Side-chain edits in a minibinder designed against cyanophycinase

Target, cyanophycinase from the Terrabacteria group: MSENTKGKLVIIGGAEDKEGKCEILRKVVHLSGKENSRIVVMTTATERPEEVGSLYKKIFKRLGVKTVDIVNINARAEASNEEYTQLINEATCIFFTGGDQLRITSLLGGTDIYKSLHDAYQRGALIVGTSAGASAMSSNMIVEGSNDDAAKLCTLNMAPGLSLLNEVIIDQHFAQRGRIGRLMSAVAQNPHMLGVGIDEDTAITVEGDNFYVIGSQSVTVVDGMCLSHTNVSELMPEEPLALTNVKLHILPKGYGFDLISREPKIIQKESTKEEEIQ

Starting binder, 93 residues: SERERRERFARLYRRAVEESAYQFQLYIEPIREADDPEEIIWLLEMAFFMLYQMLKFARRAGGGDPEAIRLVLEAAQELWRAYQRFLRRLRRR

Modelled complex:
């Protein structure tokens, strides 16, 4: 039985440009329906919901969105509020702010809001997450782990995410906080999972079984499916990690990735060339 | 020394068990006030996920760390009690 087309995701590595070109947020508005967008800003992750909610509302209004609502949930009991579920049911985009990703899943998981979110995604709504919100998009998310560029075993605390993108481990603020080491450790411990590190002011747009890179920096993909050897099960923390036959992809804007075949895509944009000339 | 290294390793993984136990509580505590069976099942599943992670870390702590074992057993008991309470609620419905 064929299911209807799922929605799209925009998964942002954090620190997206809010004042200059705003490439990522303009893409969010475009994918949300432009002037017909109905954006719900979820401030669940942040300890400053009024400040952060107002910021994104101003930005989206400035970018031409007429309908922007803020949903702030601080307790699980609030995640059954009929007004909030109605806003999500009518939304063309649900946008998760940064903060603490554990708050997103622990407050929303299994609730009416969680169900409405998944229904909206299946209906075709755009789901967006930045920073902590990005991490929460996957089925398994990193909650805690050391930042280190060196490939060393690190103690990773994982938690369930929102399960909008399965079999992928998302890491955010990736290059800027030196997180390649912990992503390699996560993949070594979970070699079936695809590691995806997203730099600041960079995002992936997920459509069906593919993603495409937008923004100013890079996305790092760590694929351990063909891993031939690792010492991960024998290490103490901070000891050097051995990983052999791991595929690494570095994908900037204009590149994509097939999540099923695990093959990179090189995207030639003929319409982009015409726009640049003109 | 080798013994000293094992003790540091055990302490680090014990802290990982403690963090997972904190996360376990985030899923187990709301079950007391939840009425929706689908929500309760989701919470139980997530609590089990955290218990499994605690077990993995406890094994890496050397498998004999008394504090890590205690935390695992306490979480397992809480999960069992929450499951039993859930079953009783279903029968009343």

The binder lays two helices across a site made of target helices, strands and loops. Helix 1 runs from target Met236 and Pro237, past Asn157, to Leu102, Ser106 and Arg76. Helix 2 covers target Arg76, the Gly109–Gly110 loop and the Met158–Pro160 strand. Every structure and effect on binding described here is computed, not measured. All edits are in the binder, and each mutant is made from and compared with the template, the best design so far.

Tyr27→Ser/Glu39→Arg ranks worse than the starting design and has no reliable bound pose. In the template, Tyr27 on helix 1 rests against target Ser106 and Pro160, while Glu39 on helix 2 forms a salt bridge with target Arg76. Losing the ring and placing a positive charge beside an arginine could both contribute.

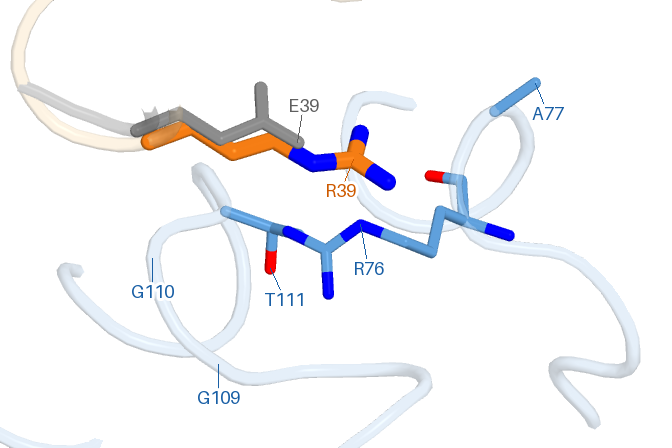
Glu39→Arg laid onto the template pose near target Arg76 and Gly110, with the old side chain in gray, the new one in orange and target residues in blue. Throughout, dashed lines are the polar contacts of just the one model drawn; the text follows the consensus of the predictions, so the two can differ.

Glu39→Ser alone weakens predicted binding, again leaving the binder's placement uncertain. Serine is uncharged and probably too short to reach target Arg76 or cover Gly110 as glutamate does. Position 39 can therefore be damaged without introducing any charge repulsion.

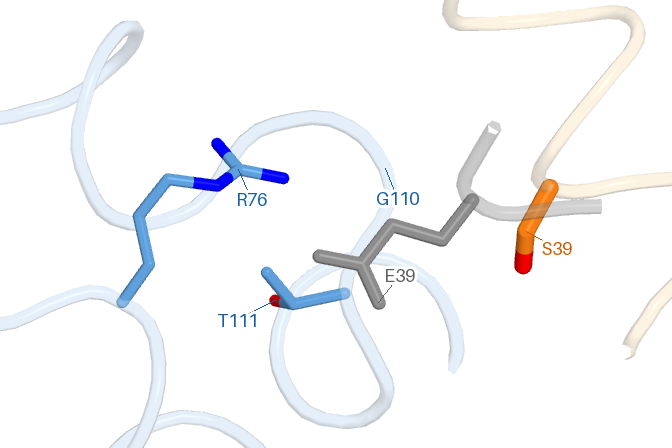
Glu39→Ser beside target Arg76, Gly110 and Thr111.

With Glu39→Lys/Trp42→Phe, predicted binding is reduced, and no dependable complex emerges. Lysine reverses the charge facing target Arg76, and phenylalanine, a turn further along helix 2, offers a smaller ring to target Gly109 and Gly110. Glycines leave their backbone exposed to a broad aromatic face, so either edit may be costly.

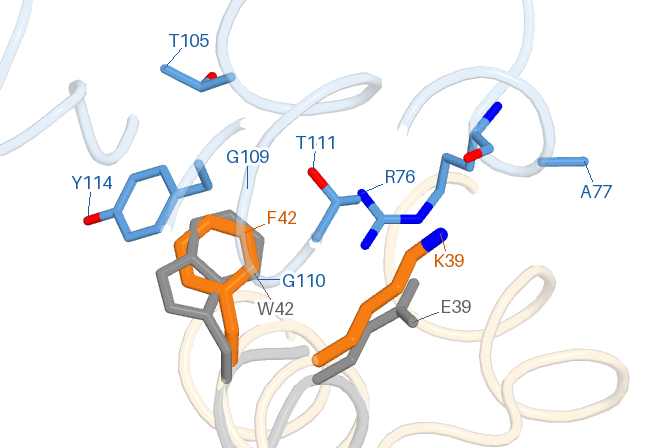
Glu39→Lys/Trp42→Phe laid onto the template pose, with target Arg76, Gly109, Gly110 and Tyr114.

Phe49→Tyr leaves predicted binding essentially unchanged and is not retained. The ring, on helix 2, stays against target Ala159 and Pro160 and exchanges a contact with Asn140 for one with Met158. The added hydroxyl appears to bring no net benefit.

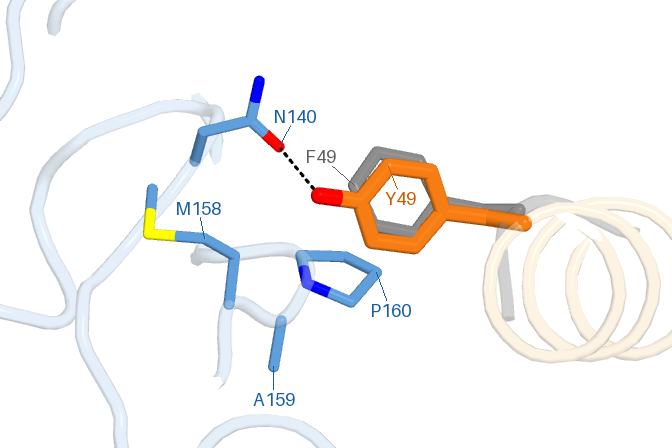
Phe49→Tyr with target Asn140, Met158, Ala159 and Pro160.

The Glu39→Asp/Arg60→Asn mutant ranks worse and cannot be placed on the target with confidence. Arg60, on helix 2, only grazes target Gln189, so position 39 is the likelier cause, although it is not isolated. Aspartate keeps the charge but is one carbon shorter, which may compromise its reach to target Arg76.

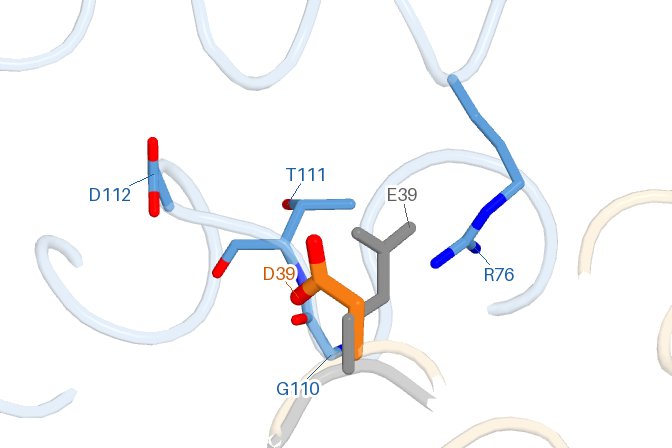
Glu39→Asp laid onto the template pose, near target Arg76 and Asp112.

Met46→Ala makes predicted binding much stronger, and this mutant becomes the template. Alanine, in helix 2, still touches target Pro160, while the nearby binder residue Trp42 gains contacts with target Thr105 and Tyr114, including a hydrogen bond to the tyrosine. A plausible reading is that methionine crowds the interface and that a methyl group lets the tryptophan settle in.

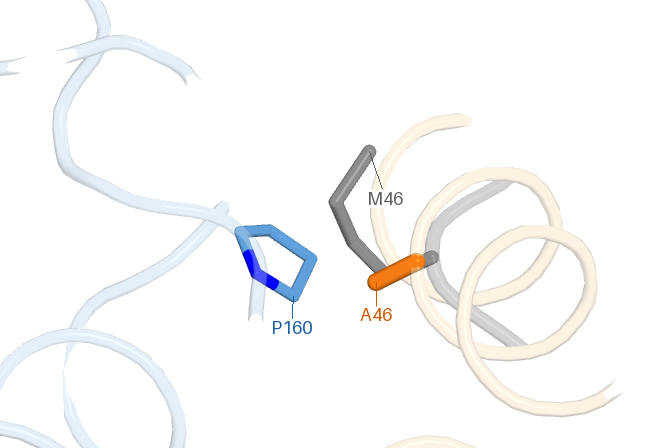
Met46→Ala beside target Pro160.

Tyr22→Ile/Tyr27→Ser ranks worse than this new template. Of the two helix 1 tyrosines, Tyr22 only brushes target Leu102, whereas Tyr27 hydrogen-bonds to target Thr105 and lies against Thr105, Ser106 and Pro160. Neither replacement keeps a consistent contact. Binder Trp42 also loses its contact with target Thr105 and its hydrogen bond to Tyr114, and binder Ala46 leaves target Pro160. The Tyr27 ring may thus help seat both helices.

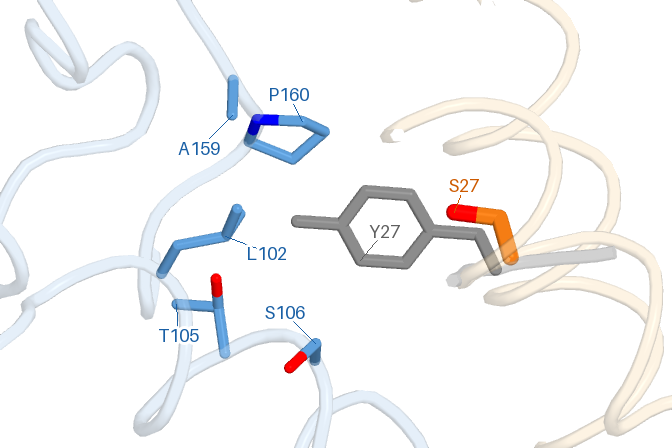
Tyr27→Ser with target Thr105, Ser106 and Pro160.

For Phe9→Tyr/Glu39→Gln, predicted binding is about the same, and the template stays. On helix 1, Tyr9 keeps the contact with target Pro237, trades Met236 for Glu238 and hydrogen-bonds to Lys152. Gln39 replaces the salt bridge to target Arg76 with a hydrogen bond and still covers Gly110 and Thr111. Length and hydrogen bonding may matter more here than charge, although Tyr9 or the Ala46 background could mask a loss.

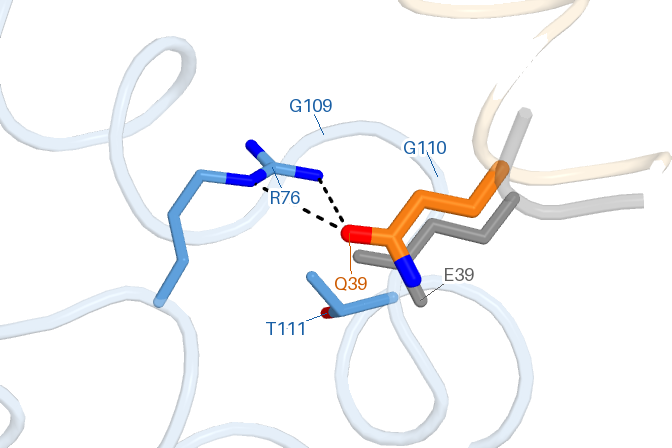
Glu39→Gln with target Arg76 and the Gly109–Thr111 loop.

Phe9→Leu/Leu26→Met reduces predicted binding. Leu9 preserves the contacts with target Met236 and Pro237, but Met26, further along helix 1, keeps only Ser106 of the target's Leu102/Ser106 pair. Binder Ala46 also loses target Pro160, while binder Gln53 and Arg60 gain hydrogen bonds to target Asn157 and Gln189, respectively. The lost nonpolar contacts may outweigh these gains, but neither edit can be singled out.

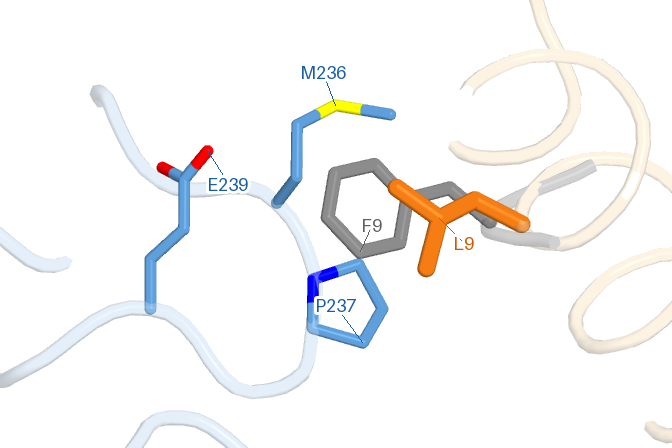
Phe9→Leu beside target Met236, Pro237 and Glu239.

Ser20→Ala/Met50→Gln ranks about level with the template and is not carried forward. Position 20 on helix 1 has only marginal contact with target Asn157 in either form. On helix 2, Gln50 exchanges methionine's contact with target Ala159 for a hydrogen bond to the Met158 backbone. Other binder residues gain contacts along this strand, but binder Phe49 loses target Pro160, so the changes may cancel.

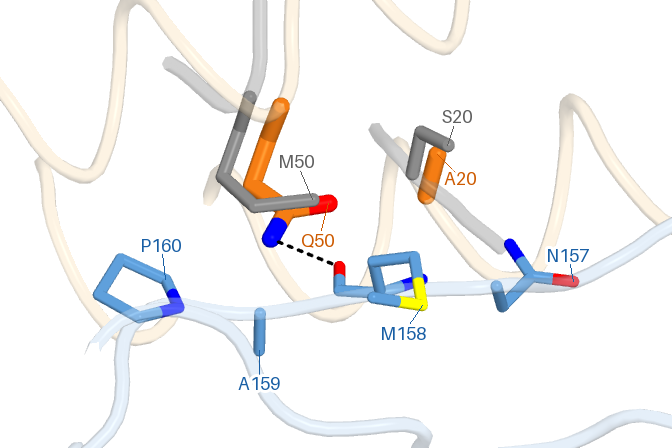
Ser20→Ala/Met50→Gln along target Asn157 to Pro160.

Phe49→Val/Phe57→Leu, both on helix 2, has no appreciable effect on predicted binding, so the template is kept. Phe49 spans target Asn140 and Met158 to Pro160, whereas valine reaches only Pro160. Position 57 remains at the fringe, near target Leu156. Binder Ala16 gains a backbone hydrogen bond to target Asn157, and binder Arg60 meets target Leu153. The ring at position 49 seems dispensable in this combination.

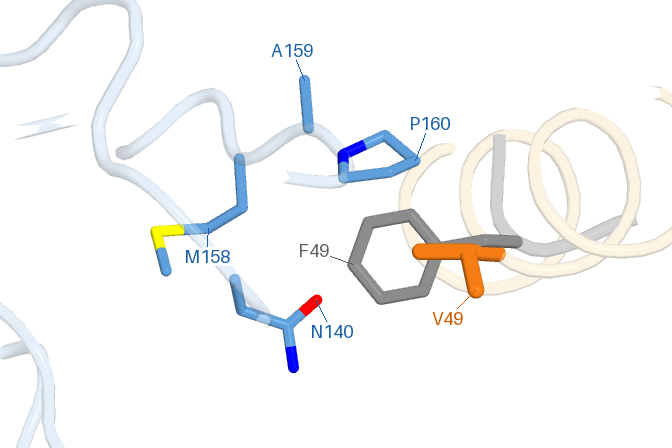
Phe49→Val with target Asn140 and Met158 to Pro160.

Tyr27→Asn/Asp36→Trp ranks far worse, with no trustworthy pose. Asparagine probably cannot reproduce the tyrosine's coverage of target Thr105, Ser106 and Pro160. In the binder's loop, replacing Asp36 removes a like-charge approach to target Asp112, but also sacrifices a salt bridge to target Lys115 and adds considerable bulk. The share of each edit is unresolved.

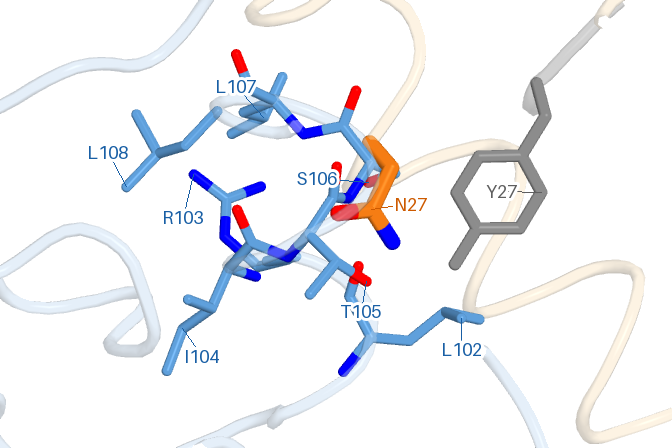
Tyr27→Asn laid onto the template pose, beside target Leu102 to Leu108.

With Tyr13→Lys/Leu43→Phe, predicted binding is much weaker, and the bound arrangement is uncertain. In the template, Tyr13 on helix 1 contacts target Thr155 and Pro237, and Leu43 on helix 2 lies against target Arg76. Lysine gives up a flat surface suited to proline, while phenylalanine may crowd the arginine.

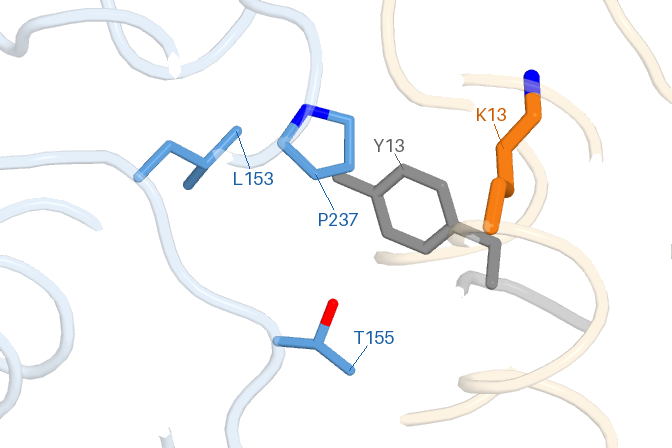
Tyr13→Lys with target Leu153, Thr155 and Pro237.

Leu43→Tyr on its own sharply reduces predicted binding and yields no reliable complex. The space that leucine fills beside target Arg76 may be too tight for an aromatic ring, which could also disturb the arginine's pairing with binder Glu39. This fits the Phe43 mutant too, without showing that Lys13 is harmless.

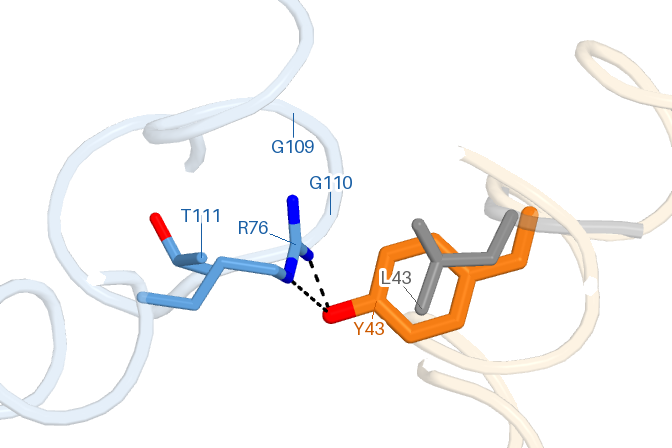
Leu43→Tyr near target Arg76 and Gly109 to Thr111.

Leu12→Tyr/Gln23→Met improves predicted binding, and both helix 1 edits enter the template. Tyr12 keeps leucine's contact with target Pro237 and adds Thr155, hydrogen-bonding to its backbone. Met23 keeps glutamine's contact with target Leu102 and extends to Val143 and Asn157, plausibly because a flexible nonpolar chain suits the leucine and valine there. Binder Ser20 and Gln53 also gain hydrogen bonds to target Asn157, and binder Arg5 meets target Met236. Either edit, or both, may account for the gain.

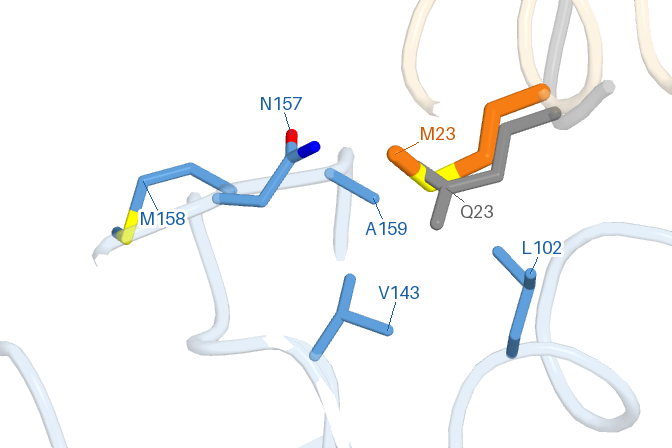
Gln23→Met with target Leu102, Val143 and Asn157.

Phe9→Lys/Ala16→Lys, also on helix 1, ranks better and is carried forward. Lys9 stays against target Met236 but gives up Pro237. Lys16 hydrogen-bonds to target Asn157, which alanine scarcely reaches, while binder Ser20 and Gln53 lose their bonds to it. Binder Tyr27 gains contact with target Thr105, and binder Trp42 loses contact with target Pro160. The added positive charge may suit nearby acidic target residues, but these mixed changes do not clearly explain the result.

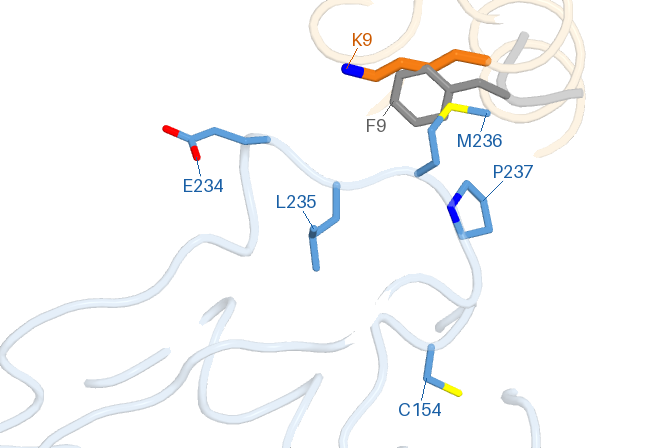
Phe9→Lys beside target Glu234, Met236 and Pro237.

The best design overall carries Phe9→Lys/Leu12→Tyr/Ala16→Lys/Gln23→Met/Met46→Ala. It ranks far better than the starting binder, and its interface is predicted with confidence.

Final binder: SERERRERKARYYRRKVEESAYMFQLYIEPIREADDPEEIIWLLEAAFFMLYQMLKFARRAGGGDPEAIRLVLEAAQELWRAYQRFLRRLRRR

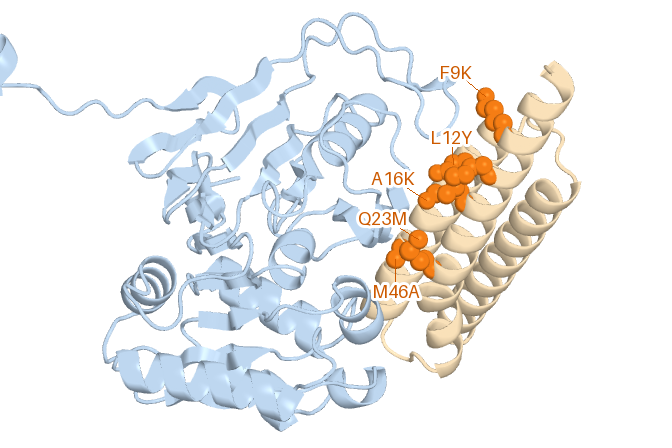
The final complex, with the target in pale blue, the binder in pale orange and the side chains that differ from the start as orange spheres.

The predictions favor a binder whose helix 2 fits closely against the target from Arg76 across the glycine loop to Pro160. The clearest preference is for a small residue, alanine rather than methionine, at binder position 46, alongside a Trp42 that reaches target Thr105 and Tyr114. Facing target Arg76, they favor leucine at position 43 and glutamate at position 39, where glutamine appears tolerable. Binder positions 49 and 50 seem more permissive.

On helix 1, where all the evidence comes from paired edits, the predictions favor keeping Tyr13, Leu26 and especially Tyr27. They also favor Tyr12 against target Thr155 and Pro237, a nonpolar Met23 against target Leu102 and Val143, and lysines at positions 9 and 16, the latter reaching target Asn157. They argue against short or positively charged side chains at binder position 39, aromatic rings at 43 and small polar residues at 27.